Biochemist: The target is a DUF3081 domain-containing protein from Gammaproteobacteria.

Target sequence: MALHKYLSIFNRVIEHGERRNDKYHSHGLTAWHDFEGYTCFIGYRELTMTIYFHNKYTYDTPDRQTLTEFETLIDQLTNDKAFHG

Starting antibody Fv: VH: QVQLVQSGAEVKKPGSSVKVSCKASGGSVSSPSSSWVRQAPGQGLEWMGGIPHMTGIKNYAQKFQGRVTITADESTSTAYMELSSLRSEDTAVYYCARVLHDPDDDDYYNPTRKWIWGQGTTVTVSS VL: QSALTQPASVSASPGQSITISCTGTSSDIGRYDYVSWYQQHPGKAPKLLIFDVSKRPSGVSHRFSGSKSGNTASLTISGLQAEDEADYYCSSGDSNQNLVFGTGTKVTVL

The two are predicted to dock like this:
């Protein structure tokens, strides 16, 4: 999945999500970033996707089911007009 | 080496606006991020606001909320700060600072970050 | 958010070491590892010496070191030299993702 989709969803969660403890929550996703914005994070259950400077990323979970659910949610939100407004 | 080049000095009347530009040159920099800091004569550094590197969420210091607008043009690697409703207390040197990846750092997953400062733009507000 | 507190001035003889304190709160320095230190000579833009509490950018002398404990960050300048005579500012991020600067410290080399 193209990285720009993740960043688009990240920005919507930051912009419209509920802020708790320096993290933003929306639609089962958690979003946060470092102060300079060089590193962005998307959380889903136990999974954390880390998006680095220069279009690189990693996942921190070995659980394939959680990753599949995360990718499915990302695809759903990408096409959800109500989520994008 | 990357340099930040700011627009020239300006003399403004009270009630007007000023827009200071900050262009990155001498390297490949397309980040919209910027941080703006001012320094009145004989005074310390005062943060005005900024834009983080990968997010468009602007943060403004409460003192400047409503008077400052920070924008960027990624195609020209230029950041802008506009301060409106100027008054004599706004006389200061205005600096842009941008966080750039340290070009000597080869760790993509934990890169060294370097704040680079422009030369400053003197804005004088007088009647 | 109030400015971070620094001593107004610090002085020492060449070759000595000095430490500049930067005191904030549990919602800035005490919460985040995002302390930076800047050196400013008269008429010049600030220059980054330390970021992320203790990291030095390439080209900055190893005589400059940073640390923090609780709500207080420290910059240490060892082997003090005449060119170290300048103003020094700390900065930190706060819980609103704003930057806050310290009040500034004038270092005098005797």
């Amino acid at each position: 999945m193209a990285l720009h989709k993740y960043l688009s969803i990240f920005n919507r969660v930051i912009e419209h999500g509920e802020r708790r403890n320096d993290k933003y929550h929306s639609h089962g996703l958690t979003a946060w970033h470092d102060f300079e914005g060089y590193t962005c994070f998307i959380g889903y259950r136990e999974l954390t996707m880390t998006i680095y400077f220069h279009n690189k990323y990693t996942y921190d979970t070995p659980d394939r089911q959680t990753l599949t659910e995360f990718e499915t949610l990302i695809d759903q939100l990408t096409n959800d007009k109500a989520f994008h407004g | 080496q990357v340099q930040l080049v700011q627009s020239g000095a300006e003399v403004k009347k009270p009630g007007s606006s000023v827009k200071v530009s900050c262009k990155a040159s001498g390297g490949s920099v397309s980040s919209p991020s910027s941080s703006w800091v001012r320094q009145a004569p004989g005074q310390g550094l005062e943060w005005m606001g900024g834009i983080p590197h990968m997010t468009g969420i602007k943060n403004y210091a409460q003192k400047f909320q409503g008077r400052v607008t920070i924008t960027a043009d990624e195609s020209t690697s230029t950041a802008y700060m506009e301060l409106s409703s100027l008054r004599s207390e706004d006389t200061a040197v205005y600096y842009c600072a941008r966080v750039l990846h340290d070009p000597d750092d080869d760790d993509y997953y934990n890169p060294t970050r370097k704040w680079i400062w422009g030369q400053g733009t003197t804005v004088t507000v007088s009647s | 958010q109030s400015a971070l507190t620094q001593p107004a001035s610090v002085s020492a003889s060449p070759g000595q070491s000095i430490t500049i304190s930067c005191t904030g709160t549990s919602s800035d320095i005490g919460r985040y590892d995002y302390v930076s230190w800047y050196q400013q000579h008269p008429g010049k833009a600030p220059k980054l010496l330390i970021f992320d509490v203790s990291k030095r950018p390439s080209g900055v002398s190893h005589r400059f070191s940073g640390s923090k404990s609780g709500n207080t960050a420290s910059l240490t300048i060892s082997g003090l030299q005449a060119e170290d005579e300048a103003d020094y500012y700390c900065s930190s991020g706060d819980s609103n993702q704003n930057l806050v600067f310290g009040t500034g410290t004038k270092v005098t080399v005797l």

Structural biologist: All structures and binding effects here come from computation, not measurement.

Biochemist: Numbering each chain sequentially, what happens with heavy-chain p.Val99Leu and light-chain p.Asp94Ala?

Structural biologist: This mutant scores below the starting design, which stays as the working design. The mutations enlarge a CDR-H3 side chain and remove a CDR-L3 charge, but neither antibody docks convincingly, so contacts offer no explanation.

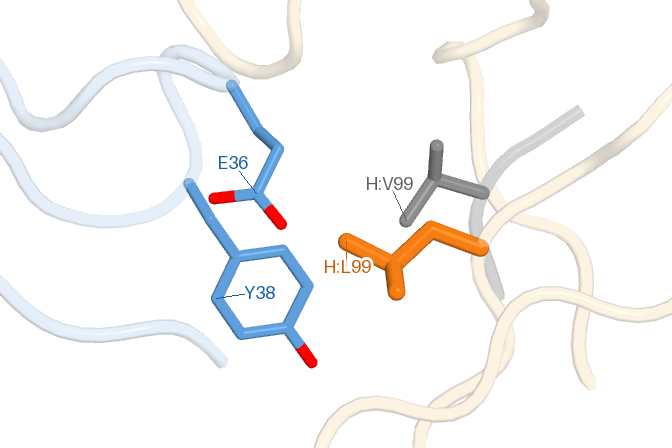
Heavy-chain p.Val99Leu near target Glu36 and Tyr38, with the old side chain gray, the new one orange and target residues blue. These views use one predicted model apiece and draw its polar contacts as dashes; the text counts only contacts that most of the models share.

Biochemist: What about heavy-chain p.Pro52Gln/p.Ile57Val, in CDR-H2?

Structural biologist: It is predicted to bind far better and becomes the working design. A well-defined complex emerges: Gln52 hydrogen-bonds to target His33 and the backbone of Asp34 and Phe35, and lies against Glu36 and Gly37. Val57 also touches His33. Glutamine's amide plausibly secures this target loop as proline cannot, though the two mutations aren't separated.

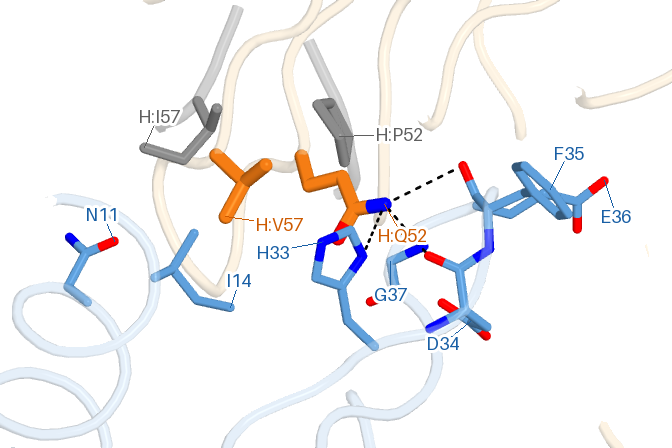
Heavy-chain p.Pro52Gln/p.Ile57Val with target His33 through Gly37.

Biochemist: And heavy-chain p.Tyr109Trp, in CDR-H3?

Structural biologist: It scores far below the working design. Tyr109 rests against target Tyr52, whereas with tryptophan the model can no longer place the antibody reliably. The larger ring may not fit.

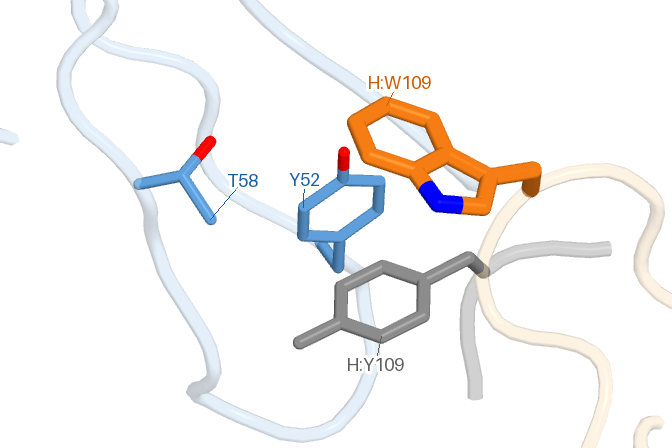
Heavy-chain p.Tyr109Trp, overlaid on the earlier pose, with target Tyr52 and Thr58.

Biochemist: How does heavy-chain p.Ser31Phe fare with light-chain p.Arg31Asn?

Structural biologist: The pair is computed to be strongly unfavorable. Ser31 in CDR-H1 only grazes target Phe53, while Arg31 in CDR-L1 forms a salt bridge with target Asp22. The mutant's placement is uncertain; either the added bulk or the lost charge could be responsible.

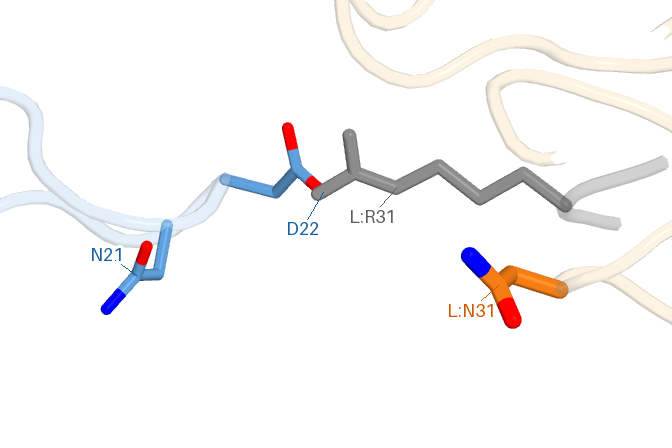
Light-chain p.Arg31Asn with target Asn21 and Asp22.

Biochemist: What does light-chain p.Tyr32Arg do?

Structural biologist: It is predicted to diminish binding. This CDR-L1 tyrosine hydrogen-bonds to target Asp22 and leans on Phe35. Arginine could in principle pair with the aspartate, yet makes no lasting contact. Other contacts rearrange, with heavy-chain Trp115 leaving target Glu36.

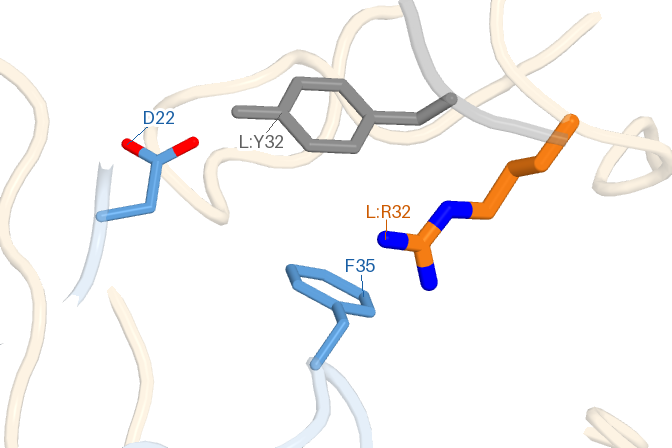
Light-chain p.Tyr32Arg with target Asp22 and Phe35.

Biochemist: And light-chain p.Ser95Asp, in CDR-L3?

Structural biologist: That is less likely to bind, by the model. The backbone hydrogen bond to target Arg19 survives, but the new carboxylate sits near target Asp22, suggesting repulsion between like charges.

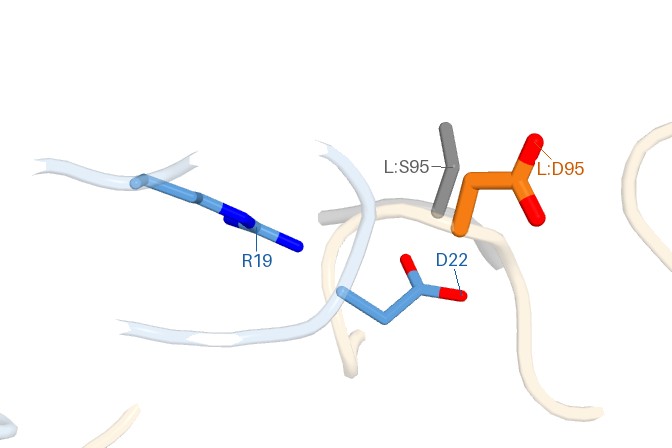
Light-chain p.Ser95Asp with target Arg19 and Asp22.

Biochemist: What comes of heavy-chain p.Arg113Ser?

Structural biologist: Predicted binding is much worse. Arg113 in CDR-H3 lies along target Glu36 and Tyr38 and forms a salt bridge with the glutamate. Serine has neither the reach nor the charge, which probably explains why no dependable binding mode remains.

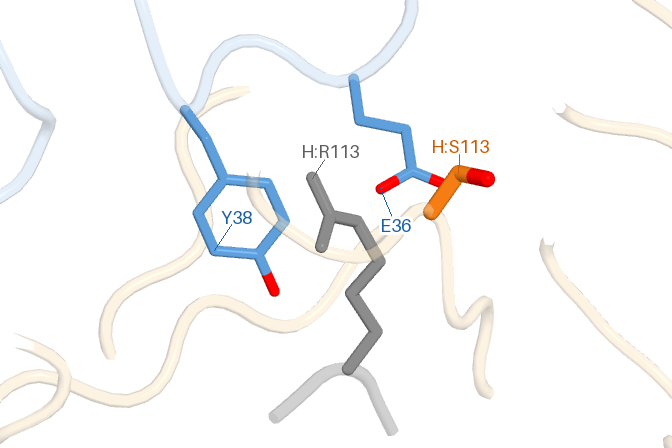
Heavy-chain p.Arg113Ser, overlaid on the earlier pose, with target Glu36 and Tyr38.

Biochemist: How about heavy-chain p.Ser30Phe/p.Ser33Gln, in CDR-H1?

Structural biologist: This scores well below the working design. Ser30 touches target Phe53, and Ser33 nestles against target Glu36, hydrogen-bonding to its backbone. With both enlarged, docking becomes unreliable, perhaps through crowding.

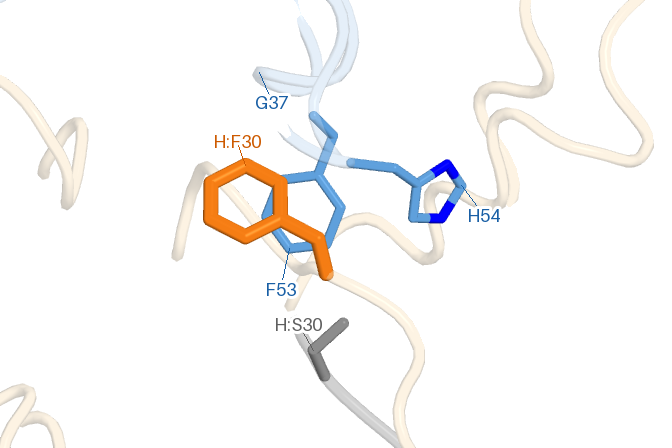
Heavy-chain p.Ser30Phe, overlaid on the earlier pose, with target Gly37, Phe53 and His54.

Biochemist: What if heavy-chain p.Tyr109Thr accompanies light-chain p.Tyr34Ile?

Structural biologist: Together they are predicted to diminish binding sharply. Thr109 loses hold of target Tyr52. In CDR-L1, Ile34 still meets target Phe35 but gives up the tyrosine's packing and hydrogen bond with Glu36. Heavy-chain Trp115 also loses its hydrogen bond to that glutamate. New CDR-H3 contacts apparently don't compensate.

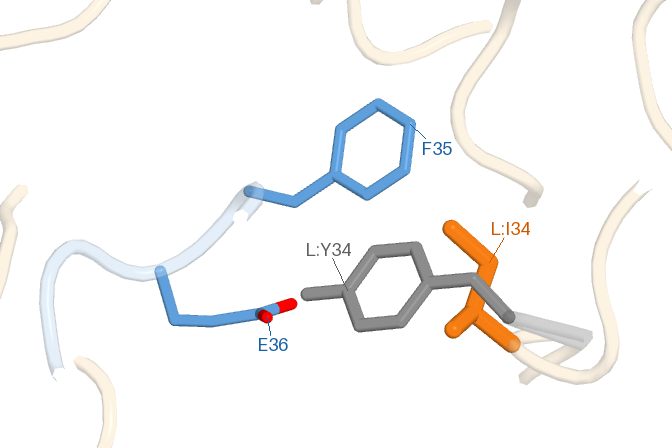
Light-chain p.Tyr34Ile with target Phe35 and Glu36.

Biochemist: And heavy-chain p.Thr55Val/p.Arg113Phe?

Structural biologist: By the model, it is far less likely to bind. Thr55 in CDR-H2 sits against target Phe10 and Cys40, its backbone hydrogen-bonding to Asn11. The mutant has no clear docking position. Since phenylalanine cannot replace Arg113's salt bridge, valine needn't be to blame.

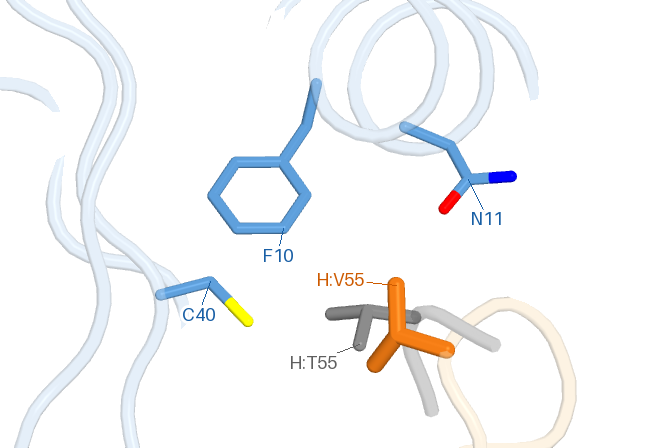
Heavy-chain p.Thr55Val with target Phe10, Asn11 and Cys40.

Biochemist: What is the effect of light-chain p.Asn98Thr?

Structural biologist: It scores above the working design and replaces it. Both residues at this CDR-L3 position merely brush target Phe35, so the benefit may be indirect. Heavy-chain His101 gains contact with target Tyr38 and Phe53, while light-chain Gln97 leaves target His33.

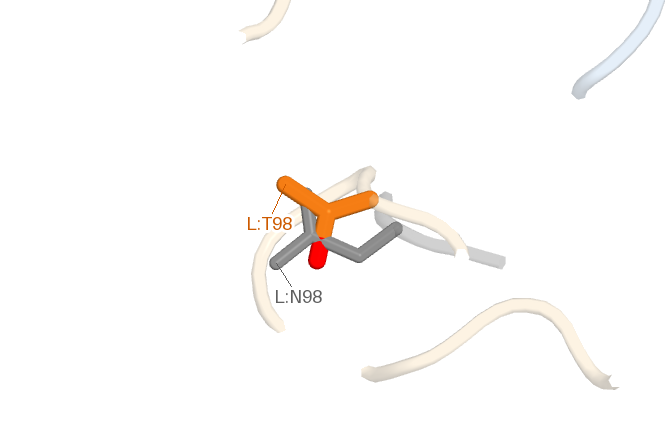
Light-chain p.Asn98Thr, with no target residue near enough to draw.

Biochemist: How about heavy-chain p.Pro111Ile with light-chain p.Tyr32Trp?

Structural biologist: That combination is computed to be highly unfavorable. In CDR-H3, Ile111 touches target Tyr38 just as proline does. Trp32 retains packing on target Asp22 and Phe35 but loses the hydrogen bond to Asp22. The missing hydroxyl, or the loss of proline's rigidity, may matter.

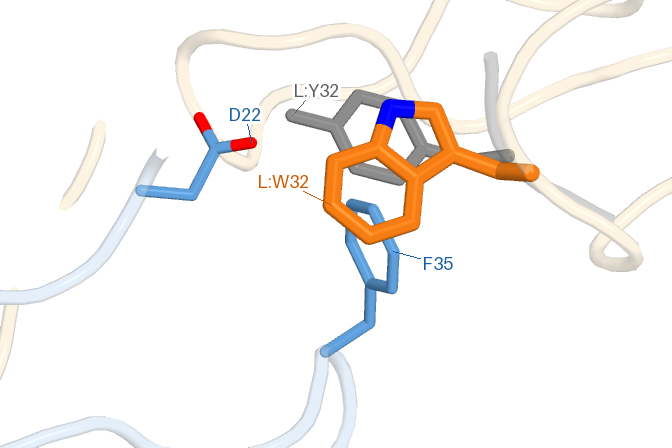
Light-chain p.Tyr32Trp with target Asp22 and Phe35.

Biochemist: And heavy-chain p.Pro32Met/p.Arg113Phe?

Structural biologist: It falls far below the working design in predicted binding. Pro32 in CDR-H1 fits against target Gly37, Tyr38 and Phe53, and the mutant yields no trustworthy complex. The salt bridge to target Glu36 is again removed, so methionine's own effect is unclear.

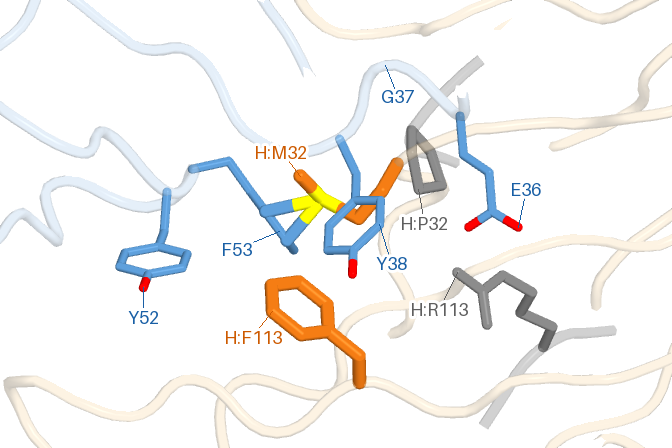
Heavy-chain p.Pro32Met/p.Arg113Phe with target Glu36, Gly37, Tyr38, Tyr52 and Phe53.

Biochemist: What happens with heavy-chain p.Ser33Tyr/p.Gln52Ala?

Structural biologist: The model predicts much worse binding. Tyr33 lies against target Glu36 and Tyr38 but lacks serine's hydrogen bond to the Glu36 backbone. Ala52 still touches target Gly37 while losing all of glutamine's hydrogen bonds. Packing seems a poor substitute for these polar links.

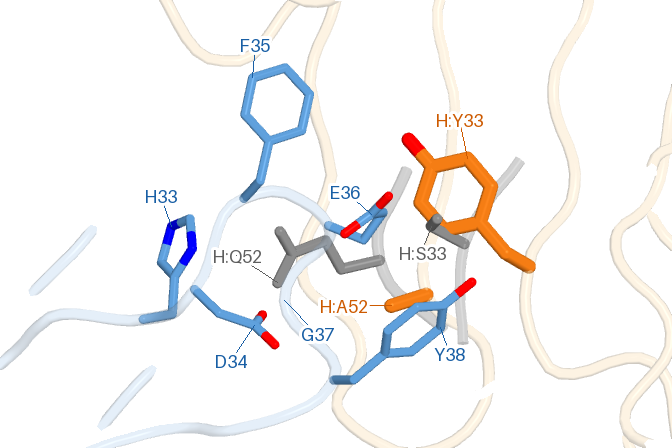
Heavy-chain p.Ser33Tyr/p.Gln52Ala with target His33 through Tyr38.

Biochemist: And with heavy-chain p.Ser31Asp/p.Gln52Ser?

Structural biologist: This too scores far below the working design. Asp31, like serine, hardly reaches target Phe53. Ser52 hydrogen-bonds to the target's Gly37 backbone, but seems too short for glutamine's partners. Nearby, heavy-chain Met54 loses contact with target Ile51 and Tyr52.

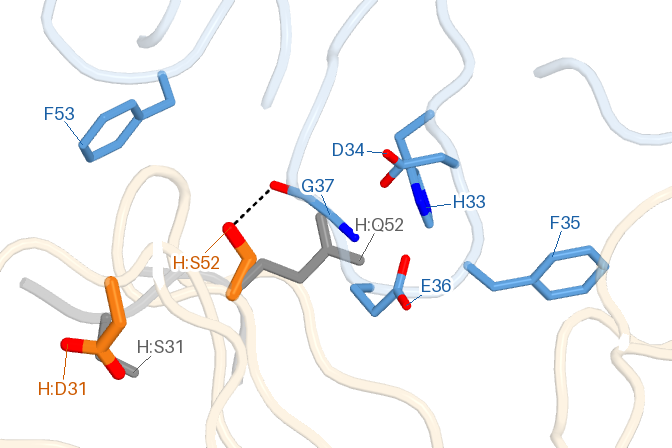
Heavy-chain p.Ser31Asp/p.Gln52Ser with target His33 through Gly37 and Phe53.

Biochemist: What about heavy-chain p.Gln52Phe/p.Pro111Ile?

Structural biologist: It is predicted to bind worse. Phe52 covers target His33, Phe35, Glu36 and Gly37 without hydrogen bonding, and Ile111 slips off target Tyr38. The drop is milder than in the alanine and serine mutants, so filling the space may help, although the accompanying mutations differ.

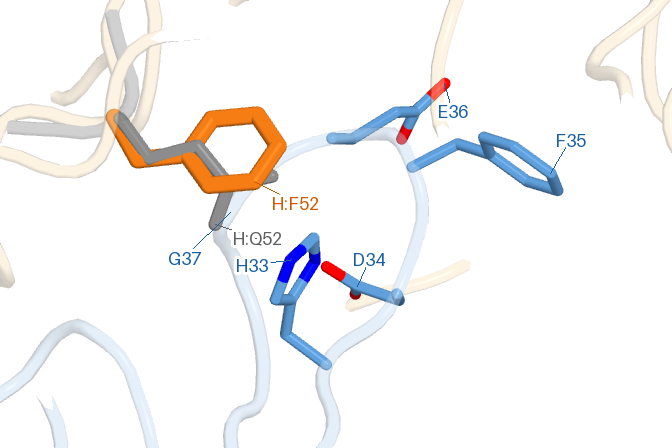
Heavy-chain p.Gln52Phe with target His33 through Gly37.

Biochemist: How does heavy-chain p.His53Tyr/p.Tyr109Glu fare?

Structural biologist: It is predicted to boost binding and becomes the working design. Neither residue at CDR-H2 position 53 holds a contact with the target, Glu109 rests on target Tyr52 as tyrosine does, and heavy-chain Trp115 loses its hydrogen bond to target Glu36. The contacts don't explain the gain, and neither mutation can be credited alone.

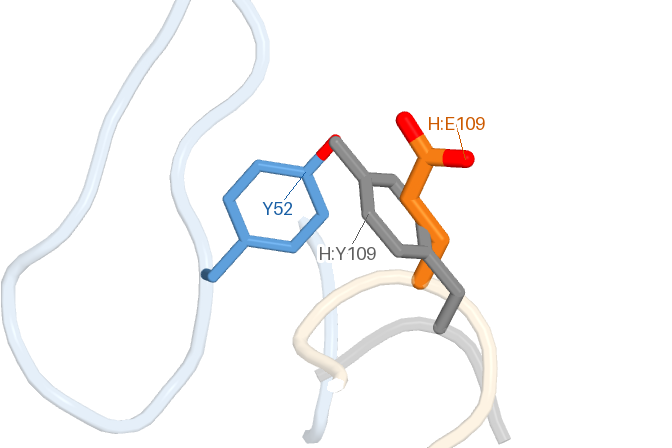
Heavy-chain p.Tyr109Glu with target Tyr52.

Biochemist: And heavy-chain p.Tyr108Leu with light-chain p.Tyr34Phe?

Structural biologist: It scores about level with the working design, which is retained. In CDR-H3, Leu108 keeps contact with target Tyr52 and Lys56 but loses His54. Phe34 still packs against target Phe35 and Glu36, without the hydrogen bond, suggesting the ring matters more than the hydroxyl.

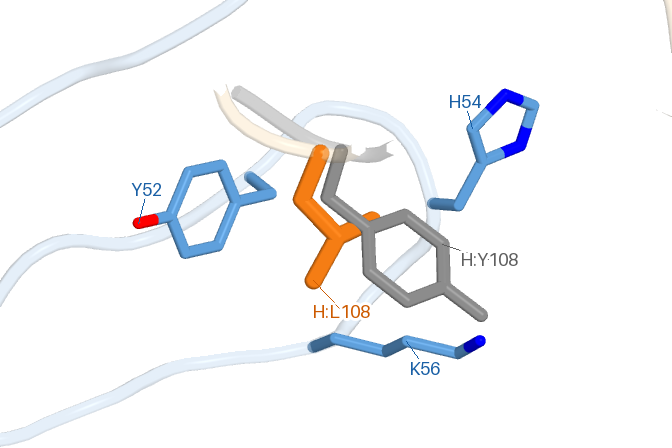
Heavy-chain p.Tyr108Leu with target Tyr52, His54 and Lys56.

Biochemist: Which design is best overall?

Structural biologist: The one carrying heavy-chain p.Pro52Gln/p.His53Tyr/p.Ile57Val/p.Tyr109Glu and light-chain p.Asn98Thr. It is predicted to bind far better than the start, with a confidently modelled interface.

Its sequence: VH: QVQLVQSGAEVKKPGSSVKVSCKASGGSVSSPSSSWVRQAPGQGLEWMGGIQYMTGVKNYAQKFQGRVTITADESTSTAYMELSSLRSEDTAVYYCARVLHDPDDDDYENPTRKWIWGQGTTVTVSS VL: QSALTQPASVSASPGQSITISCTGTSSDIGRYDYVSWYQQHPGKAPKLLIFDVSKRPSGVSHRFSGSKSGNTASLTISGLQAEDEADYYCSSGDSNQTLVFGTGTKVTVL

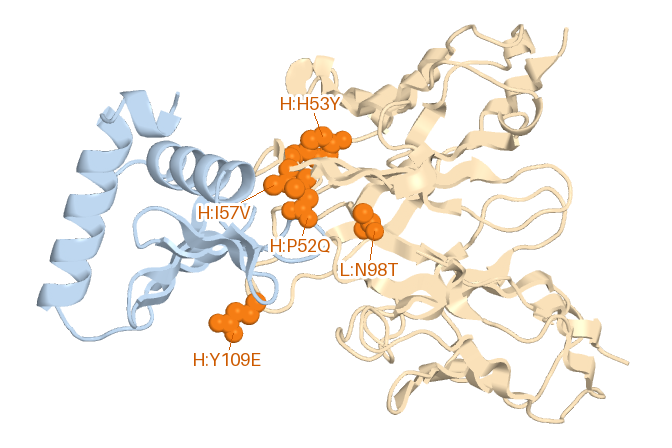
The final complex, target pale blue and antibody pale orange, with side chains that differ from the start as orange spheres.

Biochemist: So what does this target want from a binder?

Structural biologist: The predictions favor a polar grip on the target loop from Asp34 to Tyr38. Heavy-chain Gln52 and small Ser33 hydrogen-bond to its backbone, while long, positive Arg113 pairs with target Glu36. Aromatic light-chain residues 32 and 34 lie against target Phe35, and light-chain Arg31 and the Tyr32 hydroxyl engage target Asp22.

Around these, the model favors close nonpolar packing: heavy-chain Pro32 and Pro111 on target Tyr38, heavy-chain Met54 among target Leu7, Cys40, Ile51 and Phe53, and heavy-chain residues 108 and 109 on target Tyr52, where a ring appears optional.

It disfavors removing heavy-chain Arg113, placing tryptophan at heavy-chain 109, replacing light-chain Tyr32 with arginine, and adding negative charge near target Asp22. Replacing heavy-chain Gln52 or enlarging heavy-chain Ser33 also looks unfavorable, though that evidence comes only from paired mutations.